# Mutating a minibinder against a glutaredoxin domain-containing protein

The binder covered a patch of a glutaredoxin domain-containing protein where a loop, offering exposed backbone and a leucine side chain, ran between helices. One flank presented a tyrosine, and the other a run of charged and polar residues.

Target sequence: MIEKKVKIYSTPFCVYCKMTKDFLKKNNISYEEFNVSEDEKAREEMTTKSHQLGVPVIEINGEIFVGFNRPELERALGLKK

Starting binder, 65 residues: SIEMTKYRYGYLGPVVKKKLGGNKTLEEMLEYLRRYMKKQKVSDKEIKRKLSLARPVLEDFLANQ

Computed backbone of the complex, before any changes:
Amino acid sequence: MIEKKVKIYSTPFCVYCKMTKDFLKKNNISYEEFNVSEDEKAREEMTTKSHQLGVPVIEINGEIFVGFNRPELERALGLKK
Amino acid sequence: SIEMTKYRYGYLGPVVKKKLGGNKTLEEMLEYLRRYMKKQKVSDKEIKRKLSLARPVLEDFLANQ
Repeated sequence: MIEKKVKIYSTPFCVYCKMTKDFLKKNNISYEEFNVSEDEKAREEMTTKSHQLGVPVIEINGEIFVGFNRPELERALGLKK
Repeated sequence: SIEMTKYRYGYLGPVVKKKLGGNKTLEEMLEYLRRYMKKQKVSDKEIKRKLSLARPVLEDFLANQ
């Protein structure tokens, strides 16, 4: 895979959101961030896609991950085998 | 854990209060979230489960205003 489309649905004071962003940055993964506390459309999208209200929610090439689970994210991003 | 739940769901209190305006009861806030999730096509089973997770976070929010 040459490019991964990564979106993170987050809030400013969520520790696990910060951990996810730090993980993505450390691994040089580009991502688009959506603040669901301020962006109602993004909040609706997150809820529809993930079937729940908690943050973070990470979308990698259309696959949805709820919460920060490093092993799952590493697998989806091709960082570990 | 209780701290993980607060970090994941804590943003809901201020968001729901802003949408509903004024002083609202816990049950009014939960009903807003129920309708919100139903509009987003979340199943009734998952709505019930997710509301049980949201309740203590909203209780804490209301107690600390």

The binder's first helix lay along target loop residues Gln52 to Val55 and reached target Tyr16 and Glu40. Its second helix met target Glu44, Thr47, Thr48 and Leu53, and its third touched target Gln52. Structures and binding changes alike were computed, not measured in the lab. Each candidate was made from, and compared with, the best binder so far, called the incumbent.

## Candidate 1

The predicted affinity conferred by methionine 4 to isoleucine with glutamine 40 to phenylalanine roughly equalled that of the starting design, which remained the incumbent. In the first helix, Ile4 rested against target Tyr16 as methionine had. In the second, Phe40 stayed against target Glu44 and Thr47 but gave up the hydrogen bond to Thr48, suggesting that this bond was dispensable.

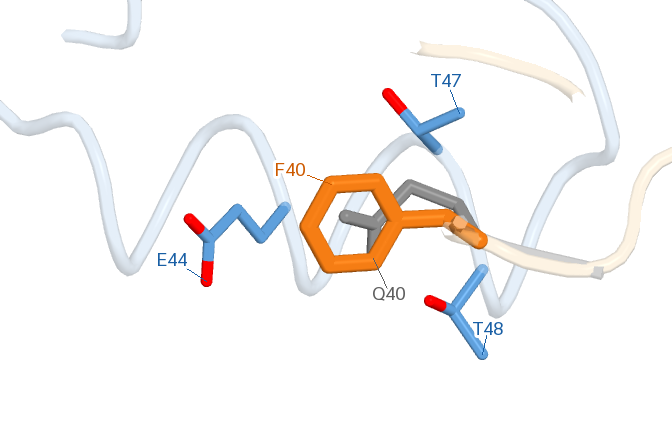
Glutamine 40 to phenylalanine, with the old side chain gray, the new one orange, and target Glu44, Thr47 and Thr48 blue. Dashes in these pictures mark polar contacts in a single prediction; the discussion ignores those that don't recur across predictions.

## Candidate 2

Modelling tyrosine 36 to phenylalanine suggested far better binding to the target, and the mutation was carried forward. Removing the hydroxyl cost this second-helix residue its hydrogen bond to the backbone of target Glu44. The ring still lay against target Glu44, Thr47 and Leu53, however, and now also met Arg43. Elsewhere, binder Leu33 reached target Leu53, and binder Arg8 added contacts with target Tyr16 and the Gly54 backbone. Burying a hydroxyl means stripping away its water, so a plain ring may have settled more easily here.

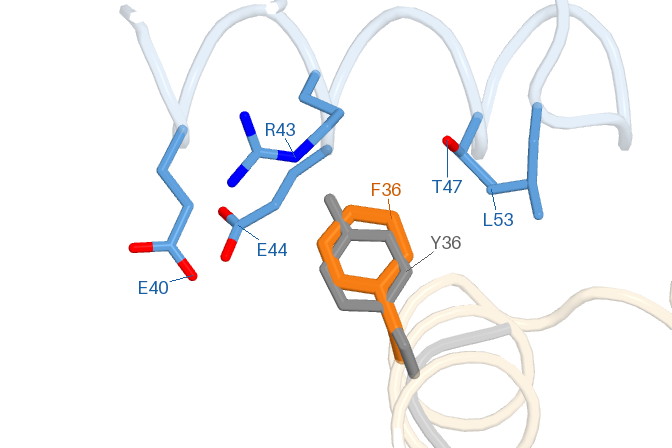
Tyrosine 36 to phenylalanine among target Arg43, Glu44, Thr47 and Leu53.

## Candidate 3

Lysine 19 to aspartate probably impaired binding, according to the prediction, and the incumbent stayed. Lys19, in the first helix, had formed a salt bridge with target Glu40. Aspartate paired with target Arg43 instead, while binder Arg8 lost touch with target Tyr16. The new pairing may have been a poor exchange because it left a negative charge near target Glu40.

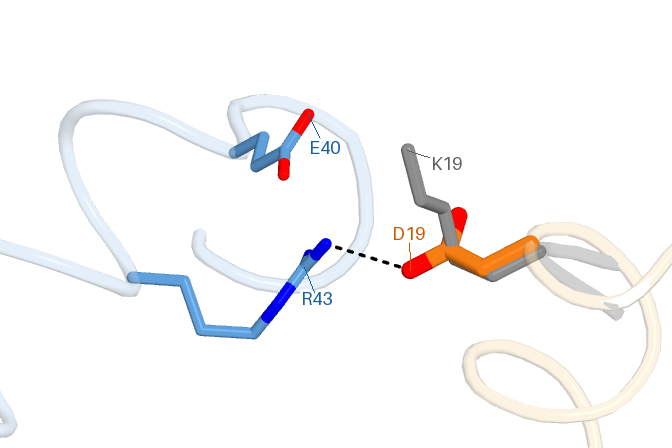
Lysine 19 to aspartate beside target Glu40 and Arg43.

## Candidate 4

After serine 1 to leucine, the modelled interface was plausibly less stable, and the mutation was dropped. Neither residue made lasting contact with the target from the binder's amino terminus, so the contacts did not explain the result.

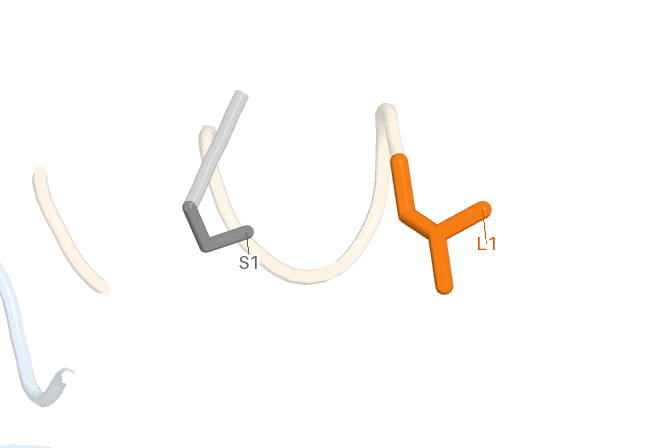
Serine 1 to leucine, with the old binder laid onto the new pose and no target residue near enough to draw.

## Candidate 5

The paired mutations leucine 12 to threonine and lysine 19 to arginine severely compromised predicted affinity, and neither was kept. The binder could no longer be placed reliably, leaving its new contacts unknown. In the incumbent's first helix, Leu12 had pressed on target Leu53 and Lys19 had paired with target Glu40. Arginine preserves the charge, whereas threonine is smaller, more polar and less suited to a helix than leucine. That made position 12 the likelier cause, though it was not tested alone.

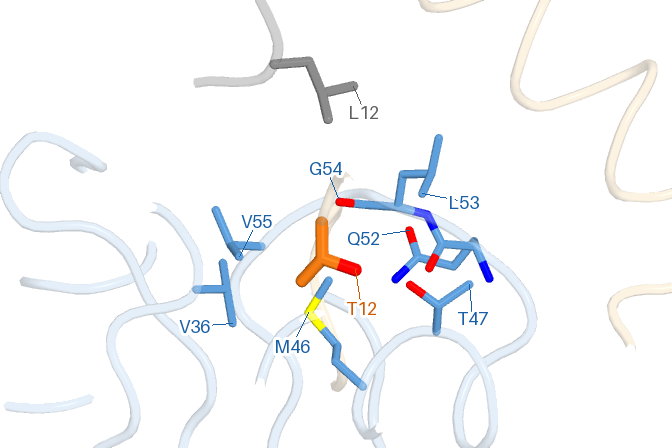
Leucine 12 to threonine, laid onto the earlier design's pose, near target Val36, Met46, Leu53 and Val55.

## Candidate 6

The computed affinity conferred by tyrosine 9 to valine with phenylalanine 36 to glutamate trailed far behind that of the incumbent, which was retained. No dependable binding pose emerged. Binder Tyr9, in the first helix, had covered target Leu53 and Gly54, and binder Phe36 had also touched that leucine. Removing both rings and putting a charge beside a nonpolar side chain plausibly disrupted this packing, but the two effects could not be separated.

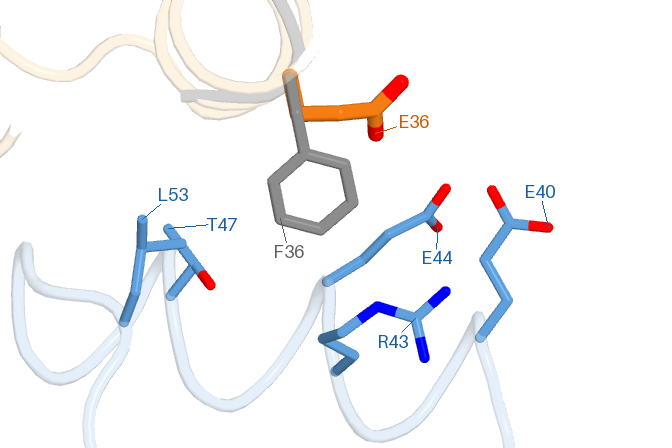
Phenylalanine 36 to glutamate, laid onto the earlier design's pose, near target Arg43, Glu44, Thr47 and Leu53.

## Candidate 7

Modelling glutamine 40 to threonine suggested poorer binding, so glutamine stayed. Thr40 touched target Thr47 and Thr48 but lost the contact with Glu44 and the hydrogen bond to Thr48. New contacts, including a salt bridge from binder Lys39 to target Glu44, did not compensate. Since the Phe40 candidate had shed the same hydrogen bond without penalty, threonine's short reach or its branching close to the helix backbone seemed the likelier problem.

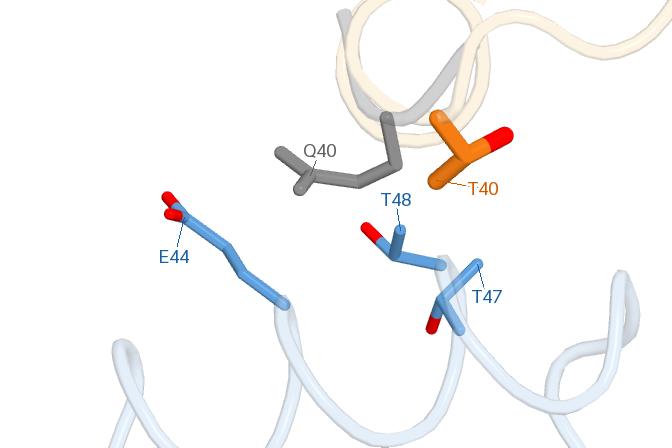
Glutamine 40 to threonine facing target Glu44, Thr47 and Thr48.

## Candidate 8

Arginine 8 to tyrosine probably impaired modelled binding and was set aside. From the first helix, Arg8 had hydrogen-bonded to target Gln52 and to the backbone of Gly54 and Val55. Tyrosine kept only the main-chain bond to target Val55 and leaned on target Tyr16 and Pro56. A bulky, rigid ring may have fitted this stretch of backbone less well than a flexible side chain.

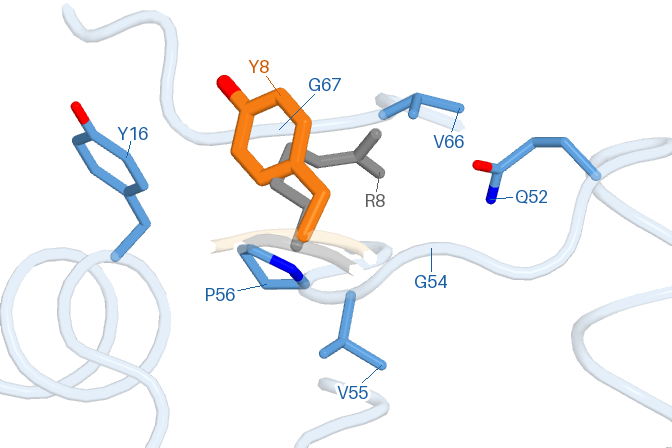
Arginine 8 to tyrosine near target Tyr16, Gln52, Val55 and Pro56.

## Candidate 9

After tyrosine 7 to alanine and glutamate 46 to alanine, the predicted interface was plausibly more stable, and this candidate became the incumbent. In the first helix, Ala7 still touched target Tyr16 without the ring. In the third, Glu46 had only grazed target His51, and Ala46 made no persistent contact. The contacts offered no clear explanation. Alanine's preference for helices may have helped, but neither mutation could be credited separately.

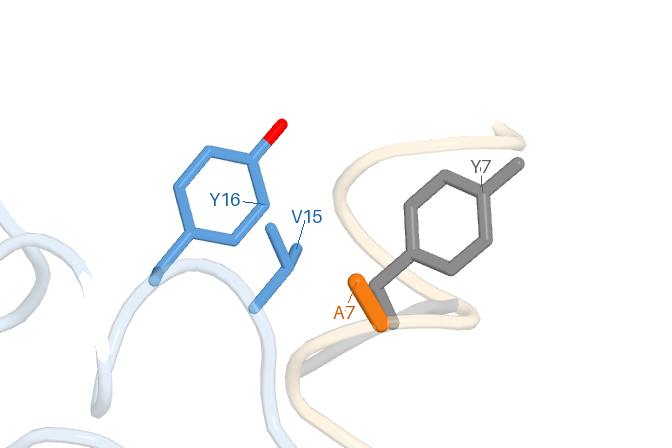
Tyrosine 7 to alanine beside target Val15 and Tyr16.

## Candidate 10

The mutations leucine 33 to tyrosine and methionine 37 to glutamate together greatly compromised predicted affinity and were discarded. Both original second-helix residues had rested on target Leu53. Tyr33 no longer engaged the target, Glu37 merely brushed target Thr47 and Leu53, and binder Val42 lost target His51. A new hydrogen bond from binder Gln40 to target Thr47 did not offset this. Added bulk, added charge or both probably spoiled the nonpolar enclosure around the target's leucine.

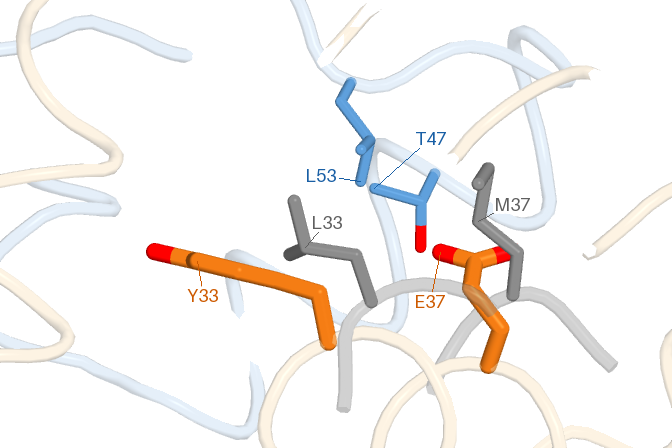
Methionine 37 to glutamate and leucine 33 to tyrosine near target Thr47 and Leu53.

## Candidate 11

The expected affinity conferred by arginine 8 to proline with lysine 50 to arginine fell far below that of the incumbent, which stood. The binder shifted on the target. Pro8 touched target Cys14 and Val55 and kept the main-chain bond to Val55, but arginine's other hydrogen bonds vanished. In the third helix, Arg50 lay against target Gln52 as lysine had. Proline's tendency to distort helices offered a plausible cause, although a contribution from Arg50 could not be excluded.

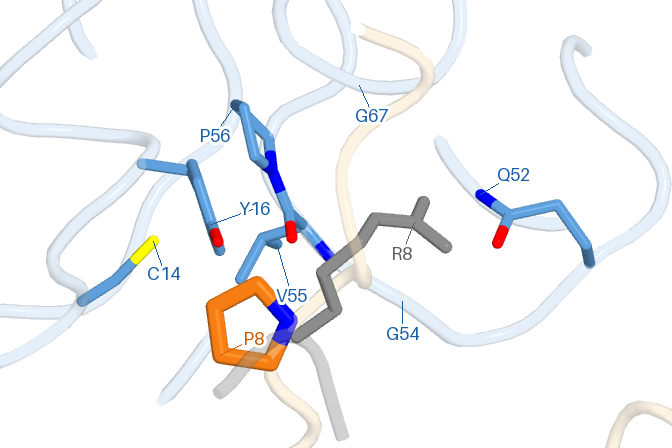
Arginine 8 to proline near target Cys14, Tyr16, Gln52 and Val55.

## Candidate 12

Modelling arginine 8 to tyrosine, this time alongside Ala7 and Ala46, again suggested poorer binding, and the incumbent was unchanged. Tyr8 met target Tyr16 and preserved the main-chain bond to Val55, but lost arginine's side-chain bonds to the target loop. Binder Met4 also parted from target Tyr16. The ring thus appeared unsuitable whether its neighbour at position 7 was large or small.

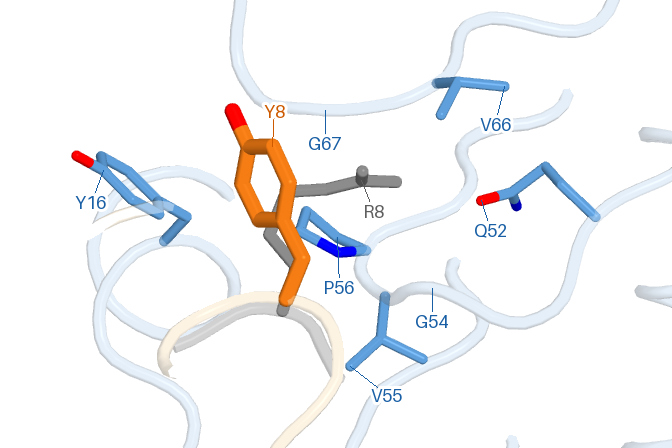
Arginine 8 to tyrosine among target Tyr16, Gln52, Gly54 and Val55.

## Candidate 13

Lysine 50 to glutamate probably improved binding, as computed, and was carried forward. Glu50 stayed against target Gln52 and added a hydrogen bond to the backbone of target Leu53, while binder Tyr9 regained contact with that leucine. A carboxylate can accept a hydrogen bond from a backbone amide, which lysine's charged amine cannot, so glutamate may have helped fasten the third helix to the target loop.

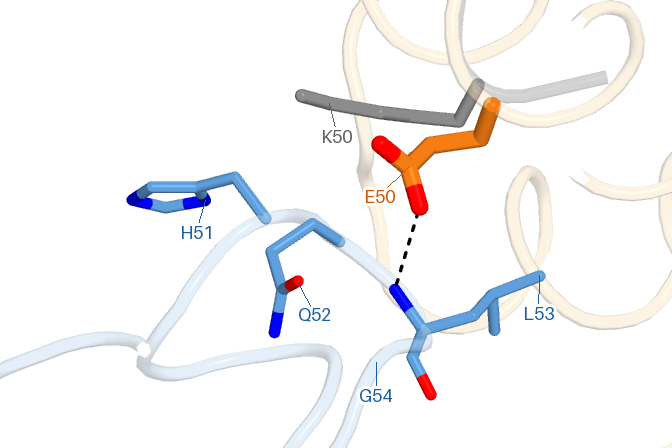
Lysine 50 to glutamate beside target His51, Gln52, Leu53 and Gly54.

## Candidate 14

After arginine 8 to glutamate, the modelled interface was plausibly as stable as before, so the incumbent kept its place. Glu8 gave up the bond to target Gln52, settled against target Cys14, Val15 and Tyr16, and hydrogen-bonded to the backbone of the latter two. The main-chain bond to target Val55 survived, although binder Met4 and Ala7 left target Tyr16. Backbone amides at the start of a helix suit a negative charge, which may have balanced the losses.

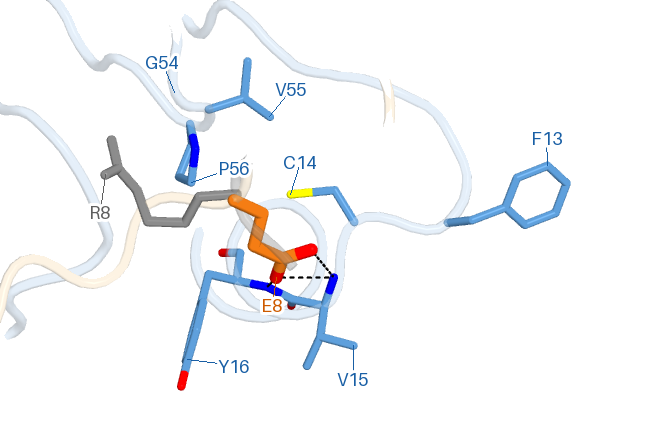
Arginine 8 to glutamate near target Cys14, Val15, Tyr16 and Val55.

## Candidate 15

The glutamine 40 to histidine mutation spared predicted affinity but did not displace the incumbent. His40 kept contact with target Glu44 while losing target Thr47 and the hydrogen bond to Thr48. Like phenylalanine, and unlike threonine, it still reached Glu44, consistent with side-chain shape mattering more here than that bond.

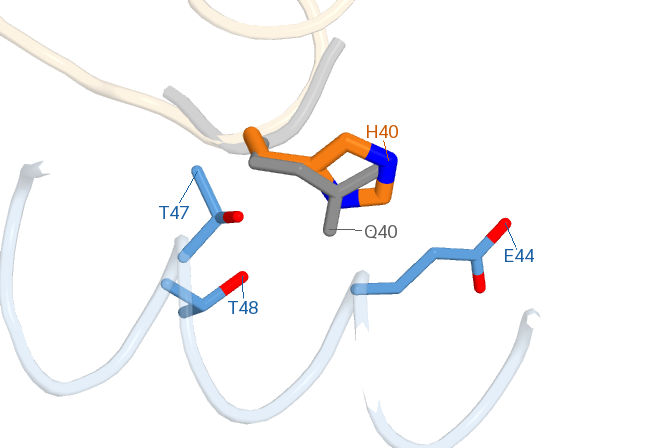
Glutamine 40 to histidine facing target Glu44, Thr47 and Thr48.

## Candidate 16

The computed affinity conferred by arginine 49 to serine about matched that of the incumbent, and the mutation was not adopted. Arg49, in the third helix, had only skimmed target His51, and serine found no regular partner. There was apparently little to lose at this edge of the interface.

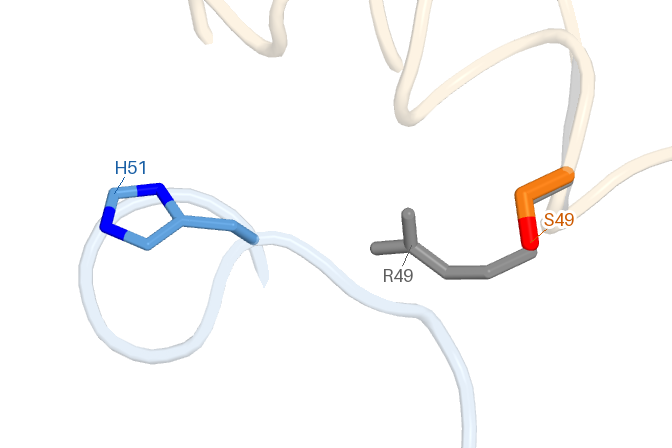
Arginine 49 to serine near target His51.

## Candidate 17

Modelling arginine 8 to lysine with valine 15 to alanine suggested essentially unchanged binding, and the incumbent remained. Lys8 retained only the contact with target Tyr16 and the main-chain bond to Val55. Further along the first helix, Ala15 scarcely reached target Ser37 and Arg43, where valine had rested. Lysine's contacts resembled those of Tyr8, so lost hydrogen bonds alone seemed not to explain tyrosine's penalty, though Ala15 and Glu50 complicated the comparison.

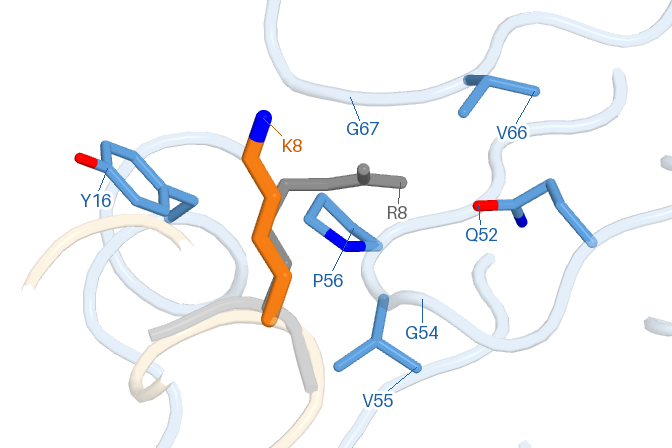
Arginine 8 to lysine near target Tyr16, Gln52, Gly54 and Val55.

## The resulting design

Candidate 13 was the best overall, with far better predicted binding than the start. It carried tyrosine 7 to alanine, tyrosine 36 to phenylalanine, glutamate 46 to alanine and lysine 50 to glutamate, and its interface was modelled with confidence.

Final sequence: SIEMTKARYGYLGPVVKKKLGGNKTLEEMLEYLRRFMKKQKVSDKAIKRELSLARPVLEDFLANQ

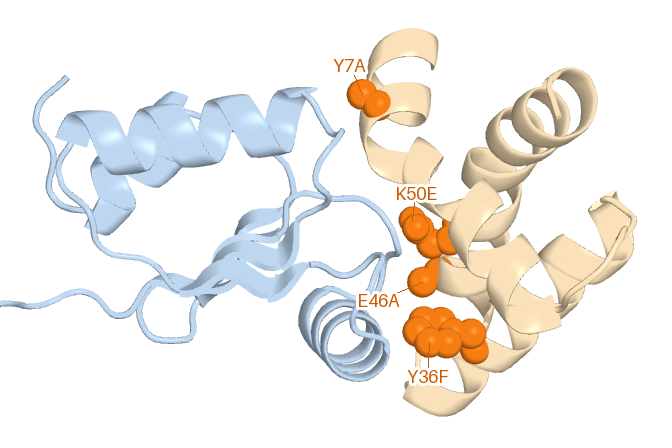
The whole final complex, with the target pale blue, the binder pale orange and the side chains that differ from the start as orange spheres.

## What this target wants from a binder

The predictions chiefly favored a nonpolar enclosure around target Leu53, built from binder Tyr9, Leu12, Leu33, Met37 and Phe36. Phenylalanine in place of tyrosine at position 36 gave the largest gain, whereas every paired mutation that put threonine or glutamate into this group fared far worse.

Around that core, they favored glutamate at binder position 50 to bond with the target loop's backbone, and lysine over aspartate at 19, opposite target Glu40. Binder position 8 held a main-chain bond to target Val55 and accepted flexible side chains of either charge. Position 40 accepted glutamine, histidine or, in a paired mutation, phenylalanine. Alanines at 7 and 46 helped as a pair. Binder Tyr11 contacted the target broadly, but was never varied.

The predictions argued against tyrosine and probably proline at binder position 8, threonine at 40, leucine at 1, and above all polar replacements in the packing around target Leu53.